The target is a bacterial inorganic pyrophosphatase.

Target sequence: MAPLPPEPVPDLALAADDPAAFWRAIDEIVNNSRLVIDRPAGSHHPKYRHVTYPLDYGYLADTASMDGGGIDVWRGRSGSTEPVAIACTVDLLKKDSEIKILLGCTPQEVETVLRFHNSSKYMKAIVVTRP

Starting minibinder sequence: GRRNRYEFTDEEQLAIAEMMLEIIAAAEDYRANGGGSRAAKIEFLTKYYGDYMADEIAELDDEELDRRFREAMDDTEEVRNDPDFYDEYRRLAR

The two are predicted to dock like this:
């Protein structure tokens, strides 16, 4: 029996046996958490006015977030809350790493977020886009 | 670990201050080079806000560009003339 053309084979480093499972988990946490935008697009930090946010920036709140904040999010200008990418950041000052979920961002807006998180020598980031 | 979206560590404050020193230098370059053109204002504002804002700055009409330029230049001048800024920078940079 001649098989159908194989599905694209994911890189073993990127997926195990269900490459969409990560994104379904992202969908679930976004859909079940309250989105708070506390840094609207174009706003700046109240003390350091040159620190400006190019898109809506906020976090996912729930009852657990009282311990210092939920997962950070960026929201594109469309206002869509569909997860389209994540940014993986490394902060050399805090010595931590985080994910930030990009909601409804166009490819250009994804690039803006990437530039934002790479704008200092103390924070670096990569982006993983949703297939 | 705990996270506070409004709190900066000493190291983060140092990085922010270093950015402001570069912005102060850019303001001096603007004044020394005769300034006033739309291109010069865009160049300064791109340094002030960061290159990730360049497309939005370039799209501003002249009235809004001038308003934002004046606000940013005023902020920069206020910091340049504030001895507490330099004292804090030296404390952080030890």
């Amino acid at each position: 029996m001649a098989p159908l053309p194989p599905e694209p084979v994911p890189d073993l480093a990127l997926a195990a046996d269900d490459p969409a499972a990560f994104w379904r988990a992202i969908d679930e946490i976004v859909n079940n958490s309250r989105l708070v935008i506390d840094r609207p697009a174009g706003s700046h930090h109240p003390k350091y006015r040159h620190v400006t946010y190019p898109l809506d920036y906020g976090y996912l709140a729930d009852t657990a977030s009282m311990d210092g904040g939920g997962i950070d999010v960026w929201r594109g200008r469309s206002g869509s809350t569909e997860p389209v990418a994540i940014a993986c950041t490394v902060d050399l000052l805090k010595k931590d790493s985080e994910i930030k979920i990009l909601l409804g961002c166009t490819p250009q807006e994804v690039e803006t977020v990437l530039r934002f998180h790479n704008s200092s020598k103390y924070m670096k980031a990569i982006v993983v886009t949703r297939p | 670990g705990r996270r506070n979206r409004y709190e900066f560590t000493d190291e983060e404050q140092l990085a922010i201050a270093e950015m402001m020193l570069e912005i102060i230098a850019a303001a001096e370059d603007y004044r020394a080079n005769g300034g006033g053109s739309r291109a010069a204002k865009i160049e300064f504002l791109t340094k002030y806000y960061g290159d990730y804002m360049a497309d939005e700055i370039a799209e501003l009409d002249d009235e809004e560009l001038d308003r934002r330029f004046r606000e940013a230049m005023d902020d920069t001048e206020e910091v340049r003339n504030d001895p507490d800024f330099y004292d804090e920078y030296r404390r952080l940079a030890r």

All structures and effects on binding are computed rather than measured, and may be mistaken.

## Mutant 1: Ile23Met

The binder replacement Ile23Met is predicted to be damaging. Ile23, in helix 1, rests against target His50, whereas the mutant cannot be placed on the target with confidence. A compact, branched side chain may suit this spot better than flexible methionine, although there are no reliable new contacts to confirm it. The starting design remains the running best.

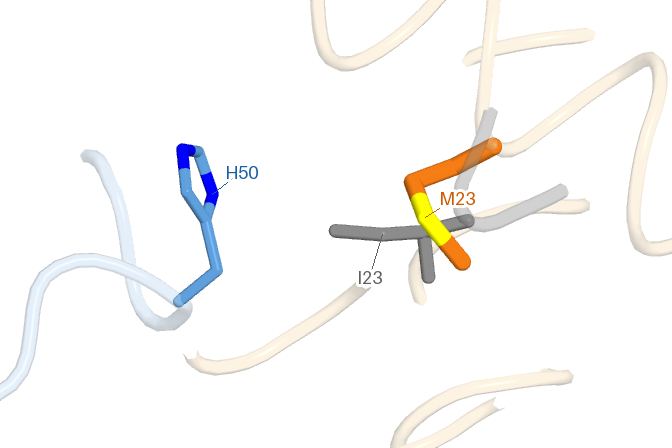
Ile23Met beside target His50, with the old side chain in gray, the new one in orange and the target in blue. The close-ups each come from a single predicted structure, whose polar contacts are dashed; the text goes by what most predictions agree on, which may be fewer bonds.

## Mutant 2: Glu18Asp

Glu18Asp scores above the starting design and becomes the running best. In helix 1, Glu18 hydrogen-bonds to target Tyr122. Aspartate keeps that bond, lies against the same tyrosine and adds a salt bridge to target Lys121. Being one methylene shorter, it may hold its charge near this pair with less conformational freedom to lose.

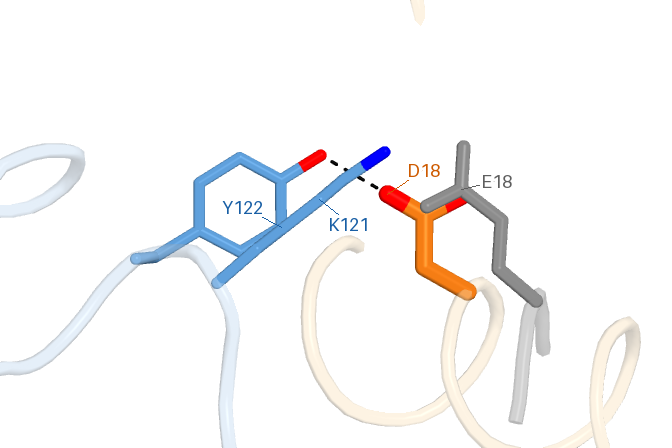
Glu18Asp with target Lys121 and Tyr122.

## Mutant 3: Gly1Ser, Arg5Tyr and Leu14Tyr

Together, Gly1Ser, Arg5Tyr and Leu14Tyr are predicted to be beneficial, and all are carried forward. In the N-terminal loop, Arg5 forms a salt bridge with target Asp38 but sits near the like charge of target Arg39. Tyr5 instead lies along target Arg39, His45 and Pro46 and hydrogen-bonds to the backbone of His44. Ser1 adds a backbone hydrogen bond to target Asp67, and position 14 exchanges target Leu93 for Tyr122. Relief of repulsion and added aromatic surface could both help, but the contributions cannot be separated.

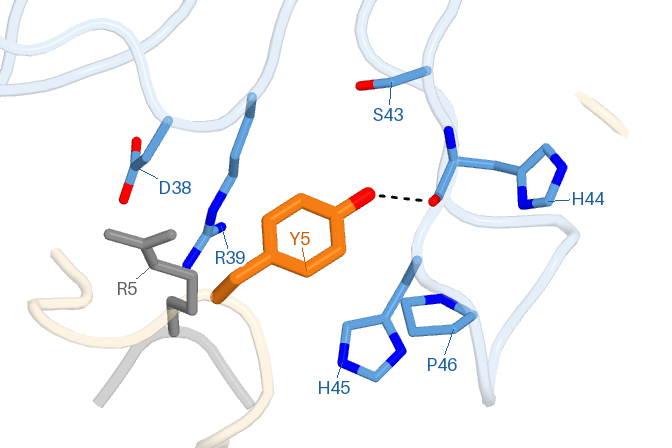
Arg5Tyr with target Asp38, Arg39 and Ser43 through Pro46.

## Mutant 4: Ala15Glu

Ala15Glu is predicted to be harmful, so alanine stays. Ala15, in helix 1, touches target Tyr122; glutamate preserves this contact and also hydrogen-bonds to target Ser120. The added contacts do not explain the decline, though partly removing a carboxylate from water may cost more than the new bond repays.

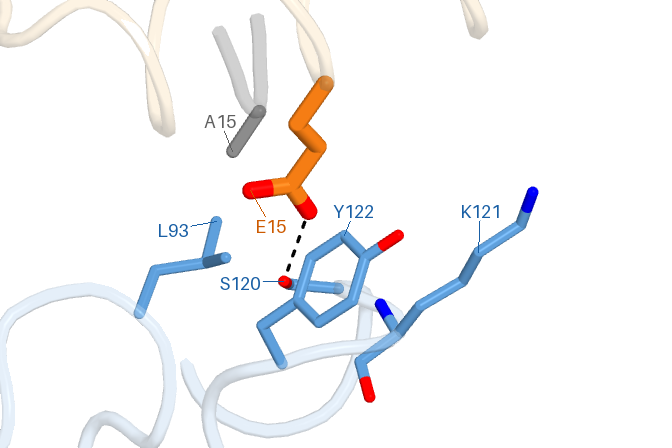
Ala15Glu among target Leu93, Ser120, Lys121 and Tyr122.

## Mutant 5: Glu12Asp

The prediction for Glu12Asp is neutral, and the running best is unchanged. Either acid at this helix 1 position pairs with target Lys94. Aspartate no longer lies along the lysine and comes near the negative charge of target Asp91, but retaining the salt bridge may be sufficient.

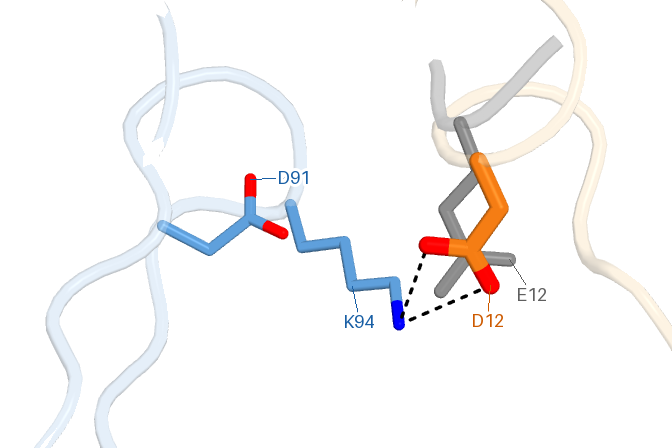
Glu12Asp with target Asp91 and Lys94.

## Mutant 6: Phe8Trp, Glu11Arg and Tyr52Gln

The mutant combining Phe8Trp, Glu11Arg and Tyr52Gln scores far below the running best and is discarded. Beforehand, binder Phe8 meets target His45 and Tyr48, and binder Glu11 meets target Leu93 and Lys94. Tyr52, in helix 3, nestles among target Pro54, Arg115, Phe116 and Ser119 while hydrogen-bonding to the backbone of Thr52. The mutant has no dependable modelled placement. Losing the ring at 52, enlarging the ring at 8 and putting a positive charge beside target Lys94 are all possible causes.

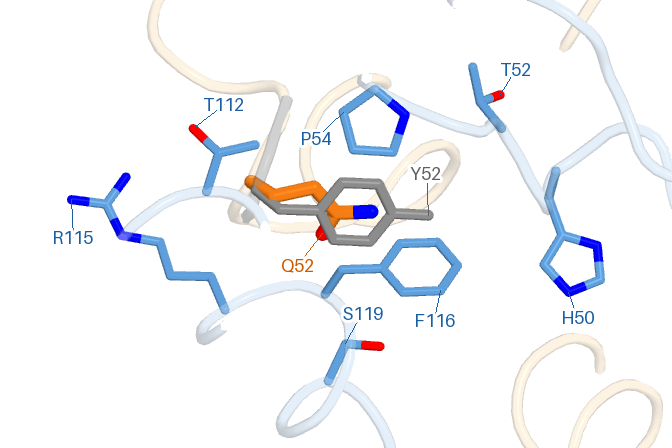
Tyr52Gln with target residues including Thr52, Pro54, Arg115, Phe116 and Ser119.

## Mutant 7: Tyr48Phe

Tyr48Phe, in the binder's helix 2, is predicted to be deleterious and is not kept. Both rings lean on target Arg49 and His50, so the local contacts do not reveal why the hydroxyl matters. Binder Tyr5 loses a backbone hydrogen bond to target His45, and binder Phe8 parts from target Tyr48, but the same losses accompany the neutral Glu12Asp.

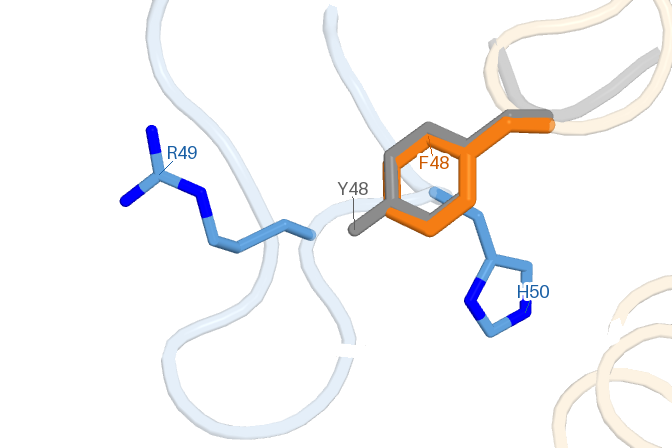
Binder Tyr48Phe beside target Arg49 and His50.

## Mutant 8: Tyr5Met, Tyr52Arg and Met53Gln

Tyr5Met, Tyr52Arg and Met53Gln are jointly predicted to be very damaging, and none is retained. How this mutant sits on the target is uncertain. It lacks the Tyr5 ring beside target Pro46, and it makes polar both helix 3 residues that cover target Pro54. Arg52 might also be repelled by target Arg115, although no single replacement can be blamed.

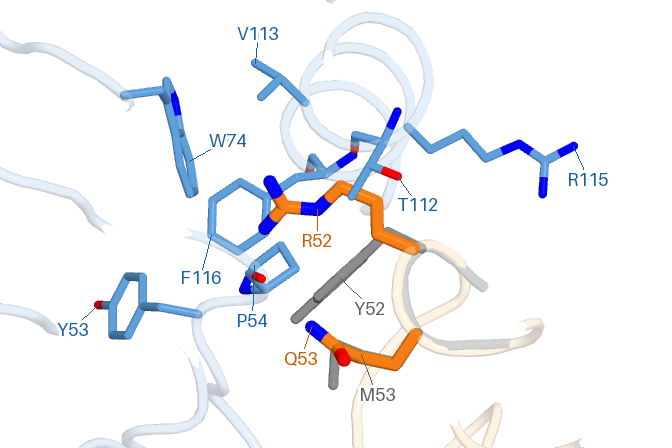
Tyr52Arg and Met53Gln, overlaid on the earlier design's pose, with target residues including Tyr53, Pro54, Trp74, Arg115 and Phe116.

## Mutant 9: Ile16Ala

Ile16Ala scores far above the running best and takes its place. Ile16, in helix 1, touches target Tyr48 and Val51 and makes a backbone hydrogen bond to His50. Alanine gives up only Val51, which binder Phe8 now reaches, while binder Gln13 settles against target Tyr48. The backbone hydrogen bond to target His45 passes from binder Tyr5 to Tyr6. A plausible reading is that isoleucine crowds this target loop, and that a small, helix-favoring residue lets its neighbors fit more closely.

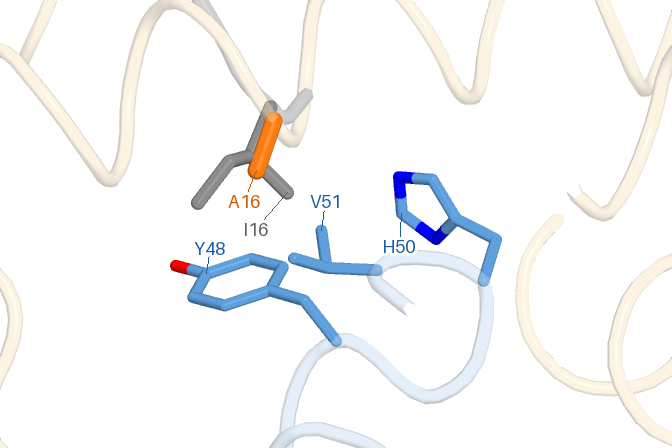
Ile16Ala with target Tyr48, His50 and Val51.

## Mutant 10: Glu56Gln

Glu56Gln is predicted to be tolerated, but brings no gain and is not adopted. Glu56, in helix 3, forms a salt bridge with target Arg77, whereas the uncharged amide only grazes Arg77 and Pro54. The ion pair seems to contribute little, perhaps because water competes for both charges.

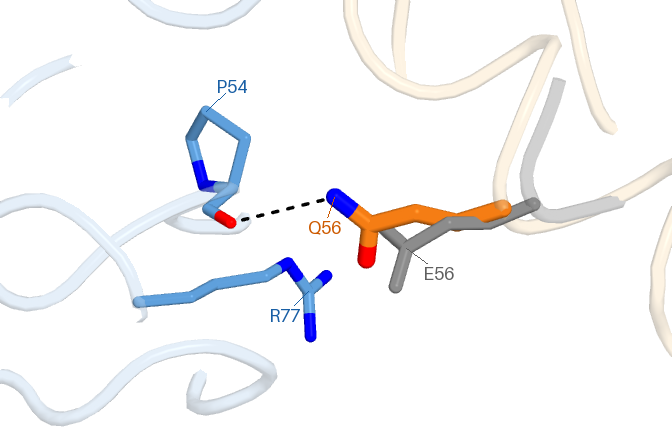
Glu56Gln near target Pro54 and Arg77.

## Mutant 11: Gln13Val

With Gln13Val, the design scores below the running best, so glutamine remains. Gln13 both lies against target Tyr48 and hydrogen-bonds to it; valine keeps only the nonpolar contact. Although new contacts form elsewhere, binder Phe8 separates from target Tyr48 and Val51. The missing hydrogen bond may be responsible, possibly compounded by the poor fit of a β-branched residue in helix 1.

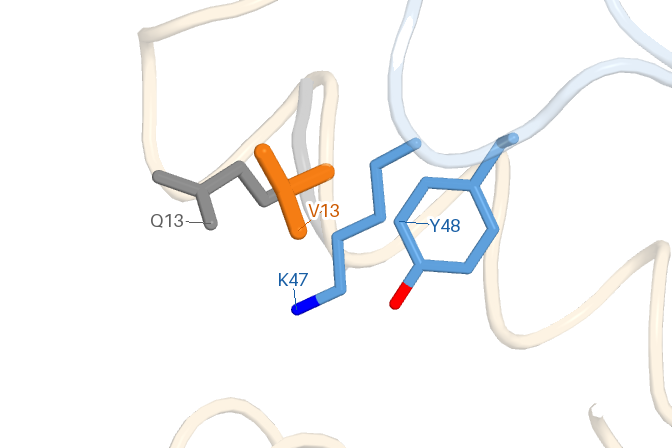
Gln13Val with target Lys47 and Tyr48.

## Mutant 12: Thr9Ser

Thr9Ser is predicted to be harmless, leaving the running best as it is. Threonine and serine at this loop position both make only glancing contact with target Lys94, so the deleted methyl group probably has little role at the interface.

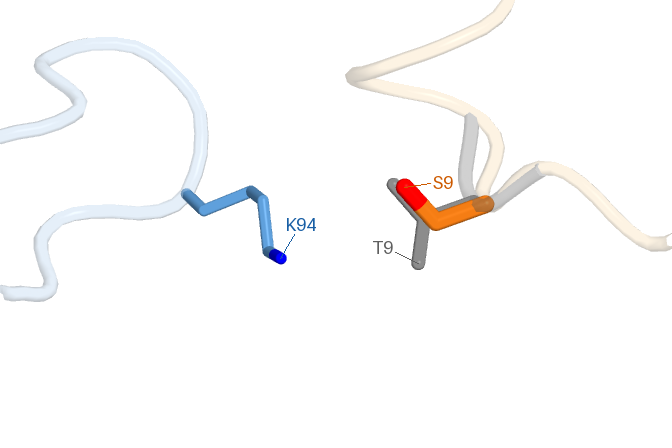
Thr9Ser near target Lys94.

## Mutant 13: Tyr5Arg, Tyr14Leu and Tyr52Trp

The combination of Tyr5Arg, Tyr14Leu and Tyr52Trp is predicted to be strongly deleterious and is dropped. In the running best, Tyr5 now engages target Asp38, Arg39 and Tyr59, whereas arginine scarcely reaches Arg39. Leu14 keeps the same partners as Tyr14. Trp52 occupies the tyrosine's site and extends to target Thr112, but loses the hydrogen bond to the backbone of target Thr52, and binder Met53 leaves target Pro54. The penalty could arise in the loop, in helix 3 or in both.

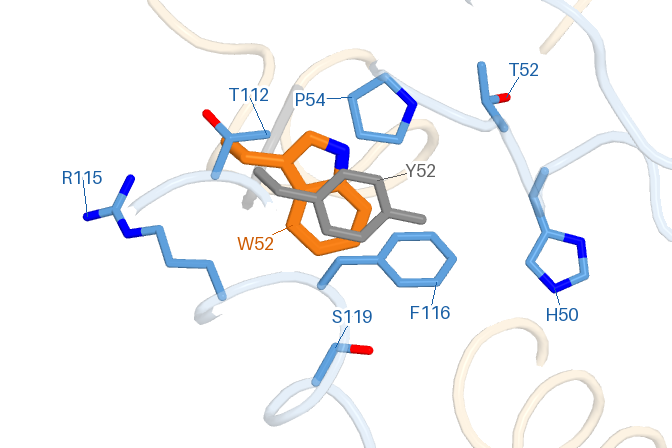
Tyr52Trp with target residues including Thr52, Pro54, Thr112, Arg115 and Phe116.

## Mutant 14: Tyr6Asp, Asp18Glu and Met19Ser

Tyr6Asp, Asp18Glu and Met19Ser together score below the running best, which stands. Tyr6 touches target Pro46 and hydrogen-bonds to Asp38 and His45; aspartate trades these for a salt bridge with target Arg39. Ser19 substitutes a hydrogen bond for methionine's nonpolar contact with target His50. Glu18 here matches the contacts of Asp18, including the salt bridge, so lost surface at positions 6 and 19 is a plausible cause, although mutant 2 also favors aspartate at 18.

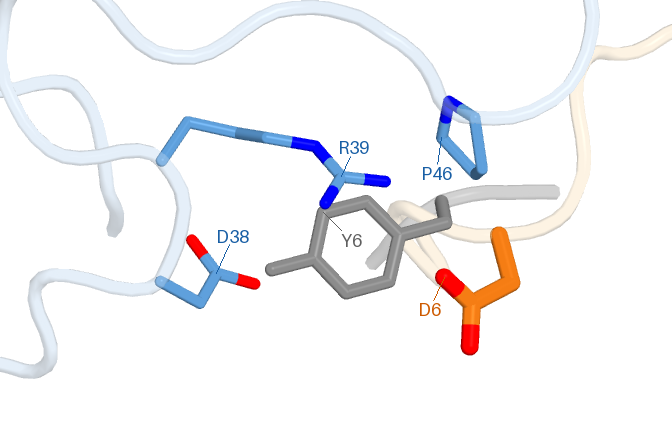
Tyr6Asp with target Asp38, Arg39 and Pro46.

## Mutant 15: Glu11Asp, Gln13Tyr and Met19Ser

Glu11Asp, Gln13Tyr and Met19Ser, all in helix 1, are predicted to be very harmful as a set and are not carried forward. Asp11 still meets target Leu93 and Lys94. Tyr13 spreads over target Lys47 and Tyr48 without glutamine's hydrogen bond, and Ser19 again bonds to target His50. As with Gln13Val, binder Phe8 loses target Val51, which suggests a shared disturbance without isolating its source.

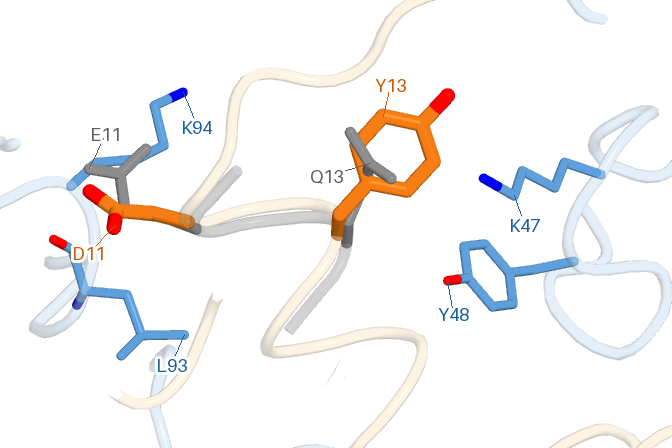
Gln13Tyr and Glu11Asp with target Lys47, Tyr48, Leu93 and Lys94.

## Mutant 16: Asn4Gln

Asn4Gln scores about level with the running best and is not adopted. Asn4, in the N-terminal loop, makes a backbone hydrogen bond to target Arg39, which glutamine merely brushes. That bond appears dispensable.

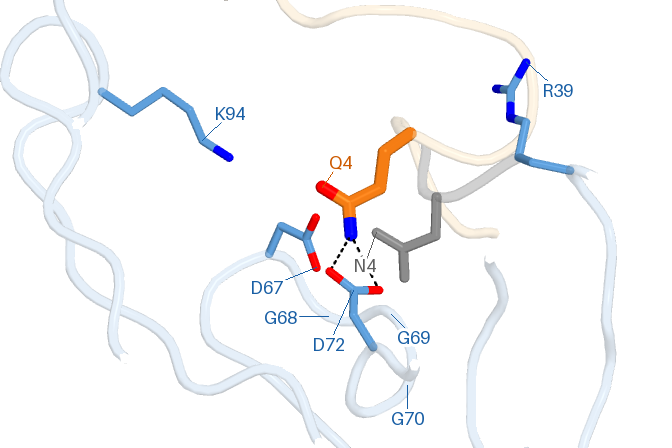
Asn4Gln with target Arg39, Asp67 through Gly70, Asp72 and Lys94.

## Mutant 17: Phe8Val

Phe8Val is predicted to be severely damaging, and phenylalanine is retained. From the loop before helix 1, Phe8 spans target His45, Tyr48 and Val51, while valine reaches only His45. Binder Tyr6 also loses its bond to target His45, and new salt bridges from binder Arg3 to target Asp38 and Asp72 do not compensate. The reach and flat face of the ring probably matter for bridging this target loop.

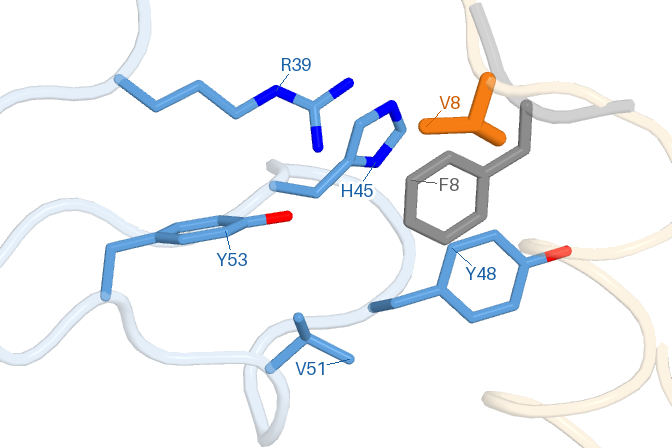
Phe8Val among target Arg39, His45, Tyr48, Val51 and Tyr53.

## The final design and the target's preferences

The best design overall is mutant 9, which carries Gly1Ser, Arg5Tyr, Leu14Tyr, Ile16Ala and Glu18Asp. It scores far above the starting design, and its interface is predicted with confidence.

Final sequence: SRRNYYEFTDEEQYAAADMMLEIIAAAEDYRANGGGSRAAKIEFLTKYYGDYMADEIAELDDEELDRRFREAMDDTEEVRNDPDFYDEYRRLAR

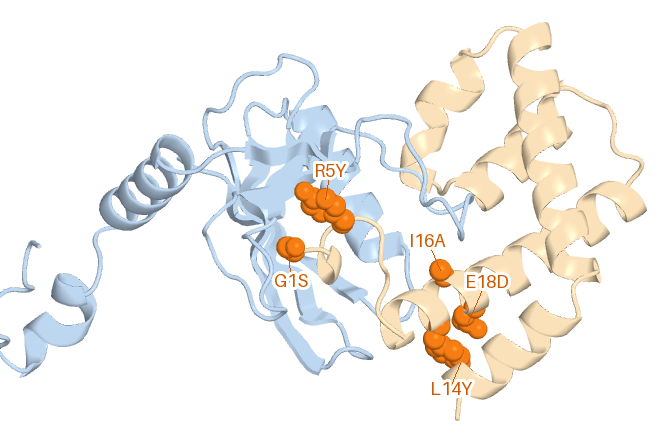
The final complex, with the target in pale blue, the binder in pale orange and side chains that differ from the start as orange spheres.

The predictions favor a binder that fits closely around the target loop from His45 to Pro54. On the binder, this means an aromatic ring at 8, a hydrogen-bonding glutamine at 13 and a small residue at 16, with isoleucine at 23 and tyrosine at 48 beside target His50. Facing target Lys121 and Tyr122, they favor a short acid at 18 and alanine at 15. Binder Tyr52 appears to anchor the patch around target Pro54 and Phe116, although its support, like that for binder Tyr5, Tyr6, Tyr14, Met19 and Met53, comes only from combined replacements.

Conservative changes at binder positions 4, 9, 12 and 56 are predicted to be tolerated. The predictions argue against shrinking Phe8, restoring bulk at 16, placing an acid at 15 or removing the amide at 13, and more tentatively against exchanging the aromatic and methionine contacts for polar ones, even when a new hydrogen bond or salt bridge results.